Substitutions in an antibody Fv against a polyhydroxyalkanoic acid system protein

The starting design is an antibody Fv that sits across a helical patch and a neighbouring loop of its target, a polyhydroxyalkanoic acid system protein from an unclassified Bacteroidota bacterium. All structures and outcomes here are computed predictions, and none has been tested in the laboratory.

Target, possibly a single domain of the protein: MADVDITQPHAMSRANAKVAIERVAQDLEAQYGIPYHWDGDTLRFKGKGADGHLDVTDDAARLSIGLNFLLRNTVGADRIRREAEQMLEKHLAQEA

Starting design: VH: EVQLVESGGGLVQPGGSLRLSCAASGFSEVLVIYSWVRQAPGKGLEWVANIVILGDITYYLDSLKGRFTISRDNAKNSLYLQMNSLRAEDTAVYYCARYEGEDGILFVPWGQGTLVTVSS VL: DIQMTQSPSSLSASVGDRVTITCRASQGISSDLAWYQQKPGKAPKLLLYAASSLASGVPSRFSGSGSGTDFTLTISSLQPEDFATYYCQQLKSVPWTFGQGTKVEIK

Numbering is sequential along each chain, with no antibody scheme applied. Binder residues are labelled heavy or light, and unlabelled residues belong to the target.

Heavy I33, heavy Y99 and light W96 gather around target L70, and heavy I33 and light W96 also reach T74. Heavy Y59 lies against T74 and hydrogen bonds to its backbone. CDR-H2 covers V75, R79 and Y32, while CDR-H1 meets the loop at K48 and G49. The heavy G101 backbone hydrogen bonds to N68, and the light chain hydrogen bonds to N73. Each mutant is made from and compared with the template, the best design so far, which at first is the starting design.

Light W96Y replaces the CDR-L3 tryptophan that rests on target L70 and T74. Predicted affinity decreases, and the mutant is set aside. Its placement on the target is too uncertain to read contacts from. Tyrosine is smaller and has a polar tip, so it probably covers this largely nonpolar spot less well.

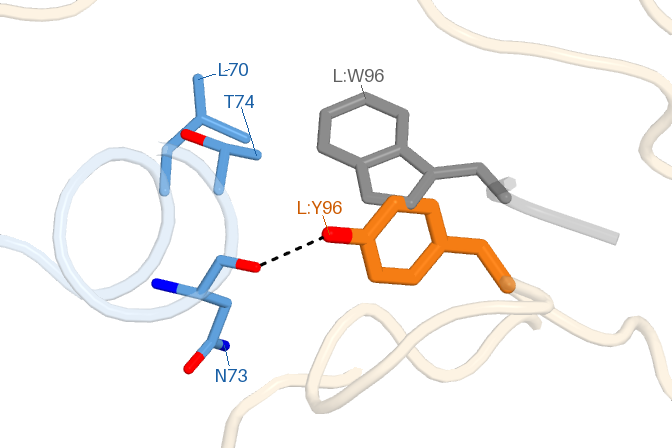
Light W96Y beside target L70, N73 and T74, with the old side chain in gray, the new one in orange and target residues in blue. Throughout, dashed lines are the polar contacts of just the one model drawn; the description keeps to bonds found in a majority of the models.

Light D32Y changes a CDR-L1 aspartate that lies against F69 and hydrogen bonds to N73. The substitution is predicted to impair binding, and no reliable arrangement of the complex emerges. A short carboxylate is a good partner for an asparagine amide, and a long aromatic side chain is unlikely to reproduce that geometry.

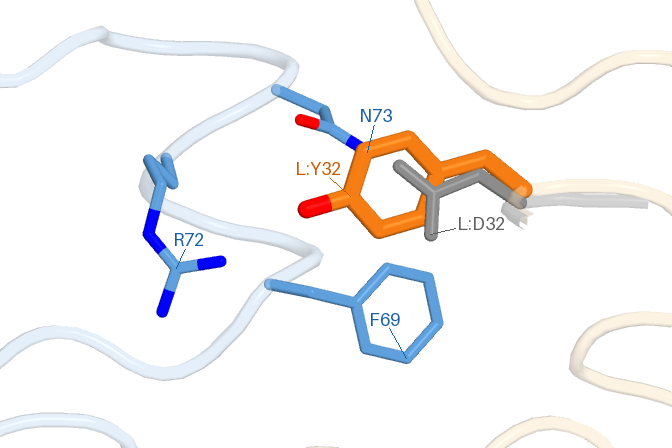
Light D32Y, overlaid on the template's pose, with target F69, R72 and N73.

Light K92Y alters a CDR-L3 lysine that only grazes N73. Predicted affinity falls, and the docking becomes uncertain. So faint an original contact does not explain the loss, although a rigid ring may be hard to accommodate near N73.

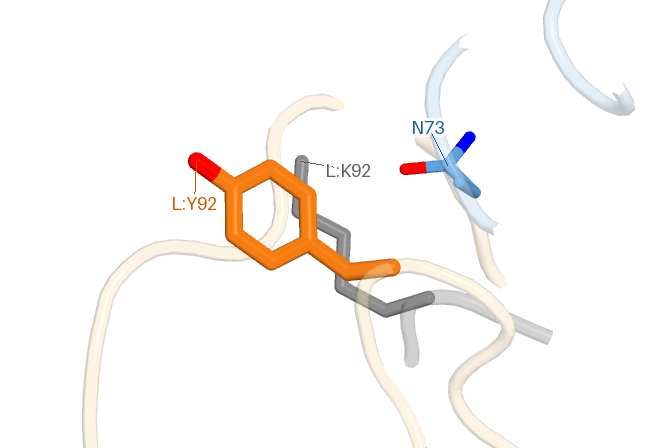
Light K92Y and target N73.

Next door, light L91Y changes a residue whose backbone hydrogen bonds to N73. This too is predicted to impair binding, leaving no dependable pose. Tyrosine has the same backbone groups as leucine, so any effect on that bond would be indirect, perhaps through extra bulk shifting the loop. The starting design remains the template.

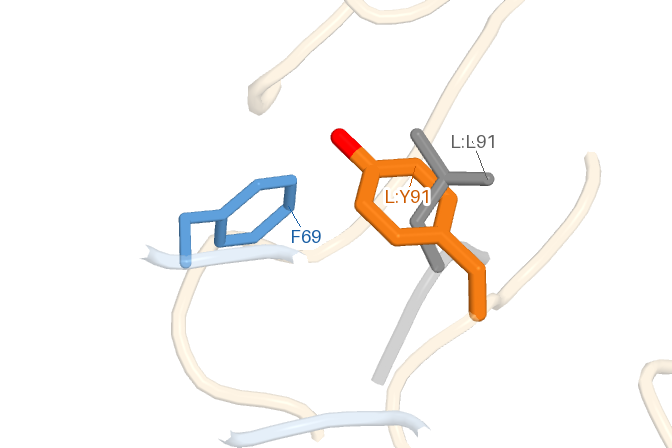
Light L91Y and target F69.

Heavy L54Q/G55T changes adjacent CDR-H2 residues. The leucine leans on target Y32, and the glycine backbone hydrogen bonds to it. Predicted affinity is about the same, so the template stays. Heavy Q54 now meets K48, and heavy T55 lies against Y32 without the hydrogen bond. Heavy L31 gains L70 while heavy V52 loses V75. The loop seems to exchange one set of contacts for another of similar value.

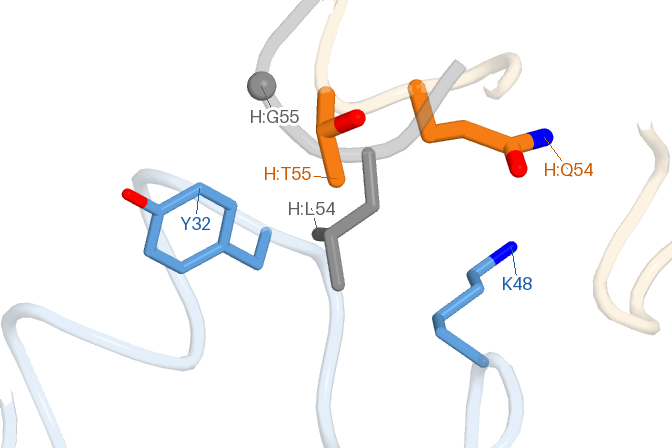
Heavy L54Q/G55T with target Y32 and K48, the template overlaid on the mutant's pose.

Heavy G55N changes only the glycine whose backbone bonds to Y32. It is predicted to impair binding and is dropped. The Fv no longer has a well-defined position on the target. Threonine was tolerated here alongside heavy L54Q, so glycine is not strictly required, and why asparagine fares worse is unclear.

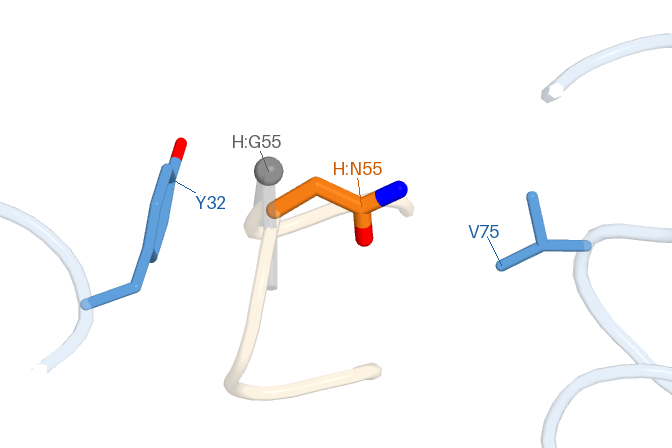
Heavy G55N, overlaid on the template's pose, with target Y32 and V75.

Heavy I105L swaps a CDR-H3 isoleucine, which has no lasting contact with the target, for its isomer. Predicted binding is essentially unchanged. The leucine also finds no consistent partner, which probably explains why the difference in branching matters little.

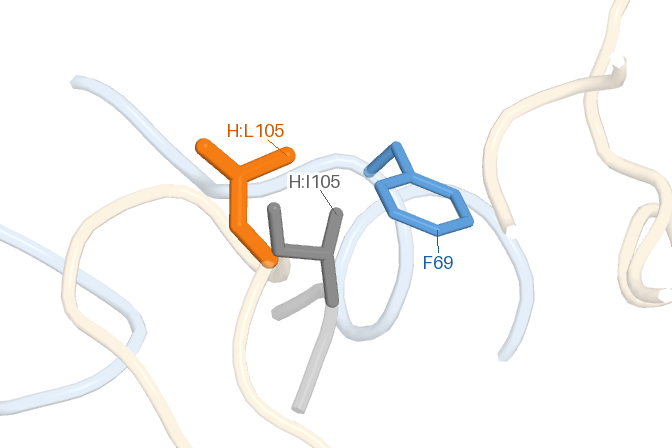
Heavy I105L and target F69.

Heavy D103H replaces a CDR-H3 aspartate that brushes N68 and F69. Predicted affinity holds level. The histidine brushes K46 instead, suggesting a peripheral position where neither side chain contributes much.

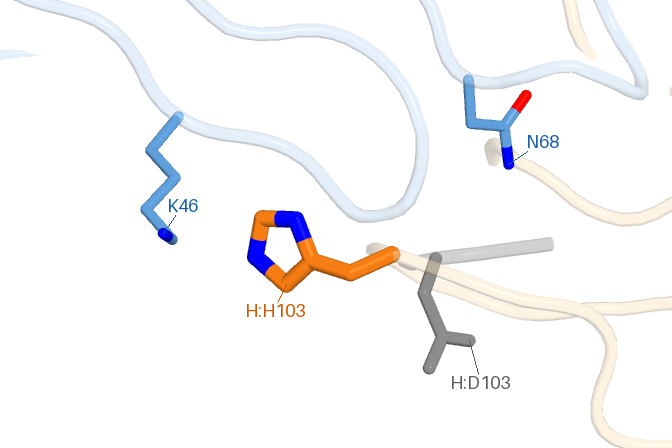
Heavy D103H with target K46 and N68.

Heavy L31N/G104S changes the CDR-H1 leucine that sits against K48 and G49, together with a CDR-H3 glycine in faint contact with N68, F69 and L70. The pair makes no clear difference to predicted binding. Heavy N31 lies against G47 and K48, heavy S104 just reaches K48, and the heavy G101 hydrogen bond to N68 disappears. Leucine appears dispensable at heavy 31, though the two substitutions could be offsetting each other.

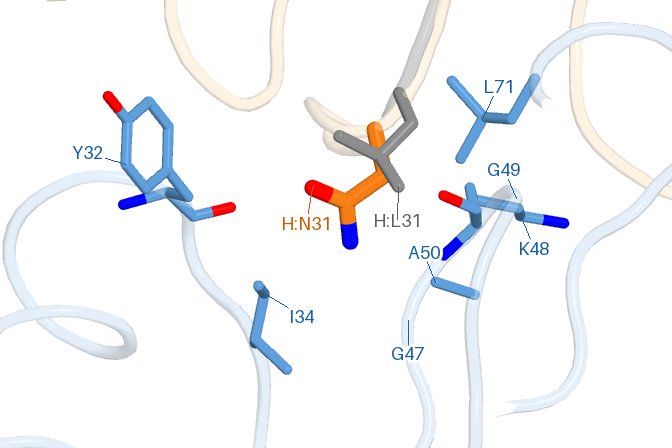
Heavy L31N with target Y32, I34, G47, K48, G49, A50 and L71.

Heavy G104A adds a methyl group to that same glycine near N68, F69 and L70. Predicted affinity again stays where it was. The alanine settles against F69, but this small nonpolar contact is evidently not enough to matter. The template is still the starting design.

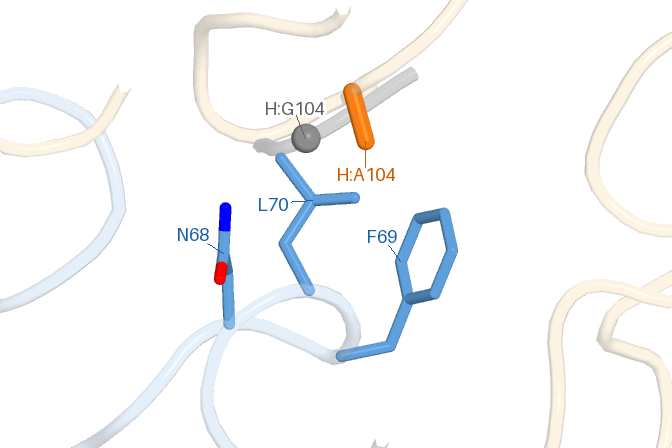
Heavy G104A with target N68, F69 and L70.

Heavy L31A/I57L shortens the leucine at K48 and G49 and changes the CDR-H2 isoleucine that covers V75 and R79. The mutant is predicted to improve binding and becomes the template. Heavy L57 keeps the same partners. Heavy A31 only skims K48, but its neighbour heavy V32 now fits against K48, G49 and L70. A smaller residue at heavy 31 may let the loop reseat and bring the valine in, although this mutant alone cannot separate the two substitutions.

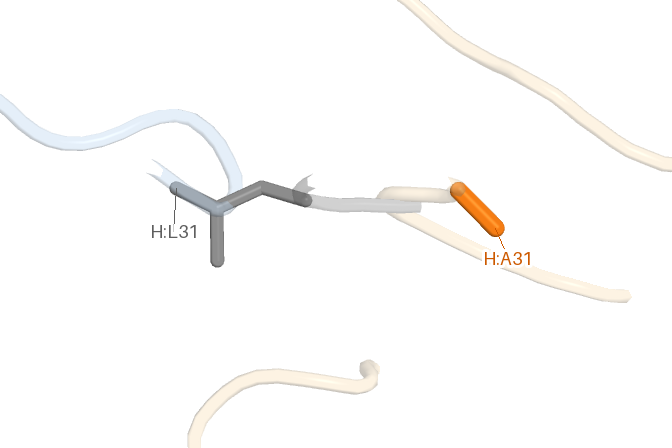
Heavy L31A, with the previous template overlaid on the mutant's pose and no target residue close enough to be drawn.

Light D32K/K92Y replaces both the aspartate that touches F69 and bonds to N73 and the lysine at the fringe of N73. Predicted affinity decreases sharply, and the mutant is discarded. No trustworthy pose is obtained. Light K92Y was already unfavorable on the earlier template, and lysine at light 32 reverses the charge and removes a hydrogen bond acceptor. Both may contribute, in unknown shares.

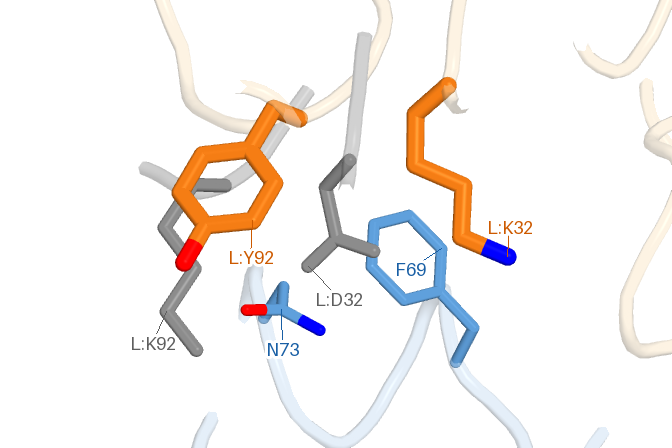
Light D32K/K92Y with target F69 and N73.

Heavy L54I changes a leucine that, in the current template, contacts target Y32, I34 and K48. The effect on predicted binding is negligible, and the template stands. Isoleucine keeps I34 and K48 but lets go of Y32. Elsewhere heavy I105 loses a contact with L70, while heavy D103 is no longer close to the like charge of target D51. These losses and the relief of repulsion may roughly cancel.

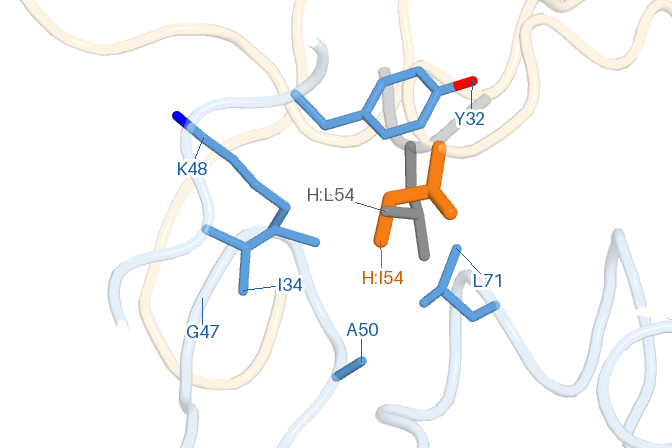
Heavy L54I with target Y32, I34, G47, K48, A50 and L71.

Heavy I33L with light D32T changes the CDR-H1 isoleucine on L70 and T74 and the aspartate at F69 and N73. Together they are predicted to impair binding, and neither is kept. Heavy L33 makes only glancing contact with L70 and T74. Light T32 still meets F69 but does not bond to N73, and the light L91 backbone bond to N73 goes as well. Looser packing and lost hydrogen bonds are both plausible causes.

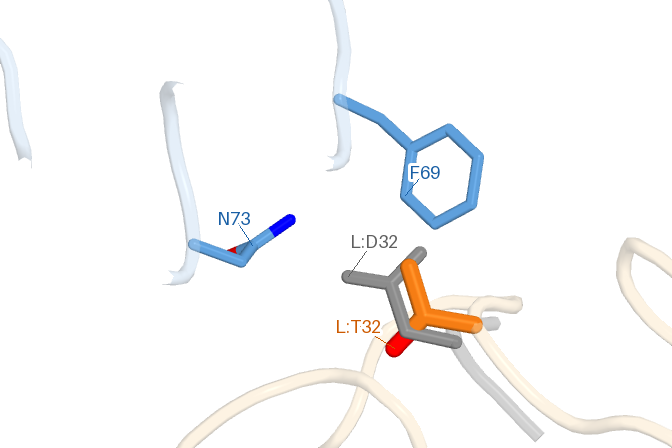
Light D32T with target F69 and N73.

Heavy L57I returns the leucine on V75 and R79 to the original isoleucine. Predicted affinity increases, and this mutant becomes the template. The partners are still V75 and R79, while heavy V30 and heavy L54 lose K48 and heavy V52 loses T74. The contacts therefore do not explain the gain, though the beta-branched side chain may suit the local backbone better. Heavy L31A is now the only difference from the start, so the earlier improvement can be credited to it.

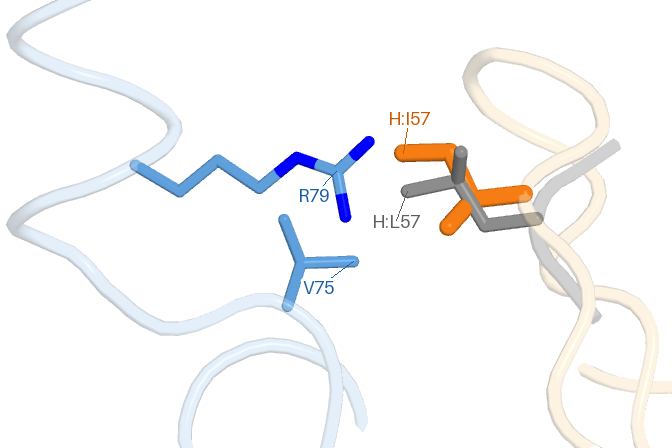
Heavy L57I with target V75 and R79.

Light K92L puts leucine in place of the lysine that grazes N73. Predicted binding neither improves nor worsens appreciably, and the template is retained. Leucine touches N73 just as lightly. The positive charge seems unnecessary, so the trouble with tyrosine here more likely comes from its size or shape.

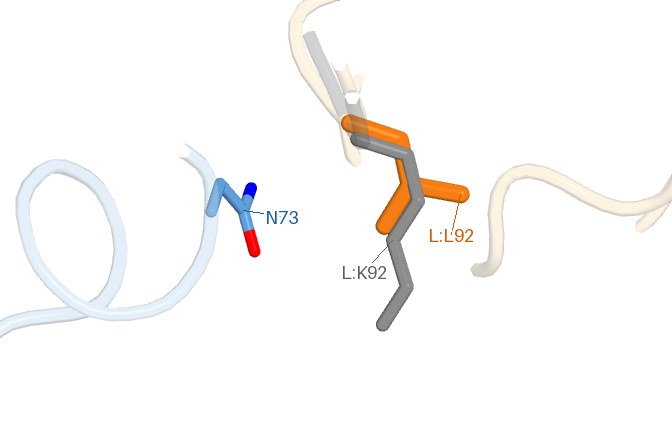
Light K92L and target N73.

Heavy E100A trims a CDR-H3 glutamate in marginal contact with L70. The substitution is predicted to improve binding and is carried forward. Alanine itself makes no persistent contact, but heavy L106 now lies against F69 and L70, and heavy N74 in the framework hydrogen bonds to the backbone of A30. Heavy I105 and light D32 lose their packing against F69. Removing a charge from beside a hydrophobic patch probably lets CDR-H3 settle more favorably.

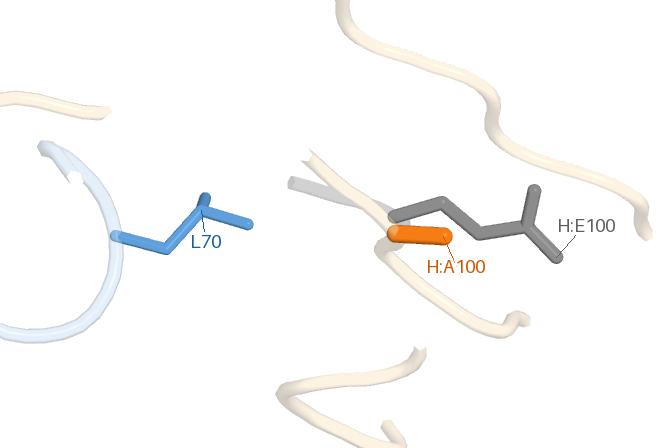
Heavy E100A and target L70.

The best design overall is heavy L31A/E100A. Its predicted binding is much better than that of the start, and its interface is modelled with confidence.

Final design: VH: EVQLVESGGGLVQPGGSLRLSCAASGFSEVAVIYSWVRQAPGKGLEWVANIVILGDITYYLDSLKGRFTISRDNAKNSLYLQMNSLRAEDTAVYYCARYAGEDGILFVPWGQGTLVTVSS VL: DIQMTQSPSSLSASVGDRVTITCRASQGISSDLAWYQQKPGKAPKLLLYAASSLASGVPSRFSGSGSGTDFTLTISSLQPEDFATYYCQQLKSVPWTFGQGTKVEIK

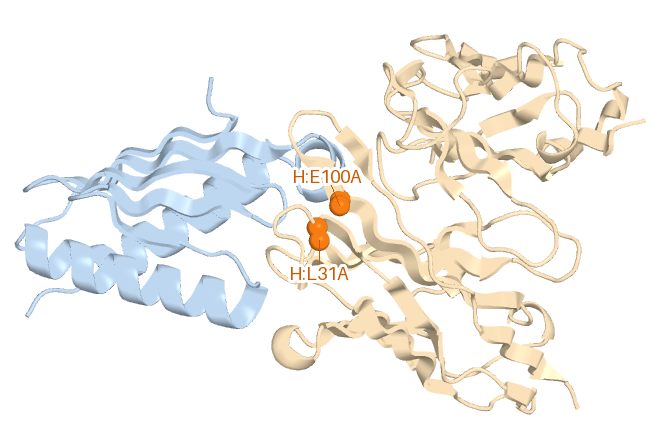
The final complex, with the target in pale blue, the binder in pale orange and the side chains that differ from the start as orange spheres.

The predictions favor a binder that covers the target's F69, L70, L71 and T74 with nonpolar side chains. Aliphatic residues at heavy V32, heavy I33, heavy L106 and light L91 do this, along with the aromatic rings of heavy Y99 and light W96. Heavy V52 and heavy I57 extend the cover to V75, and the latter also to R79, with isoleucine preferred over leucine at heavy 57. Heavy I53 meets K48, and heavy L54 meets I34.

Polar contacts ring this patch. N73 is best served by a short acceptor at light D32 together with the light L91 backbone. Heavy Y59 bonds to the T74 backbone, the heavy G101 backbone to N68, and the heavy E29 backbone to that of K48. Heavy E102 forms a salt bridge with K46, and framework heavy R72 and heavy N74 bond to the backbone at Q31 and A30. Most of these were never varied, so their individual worth is unknown.

Alanine is favored at heavy 31 and heavy 100, apparently because it lets nearby hydrophobic residues reach the target. The substitutions tried at heavy 54 and heavy 103 to 105 offer little either way. The predictions argue against tyrosine at light 32, 91, 92 or 96, against asparagine at heavy 55, and against changes that give up the hydrogen bonds to N73.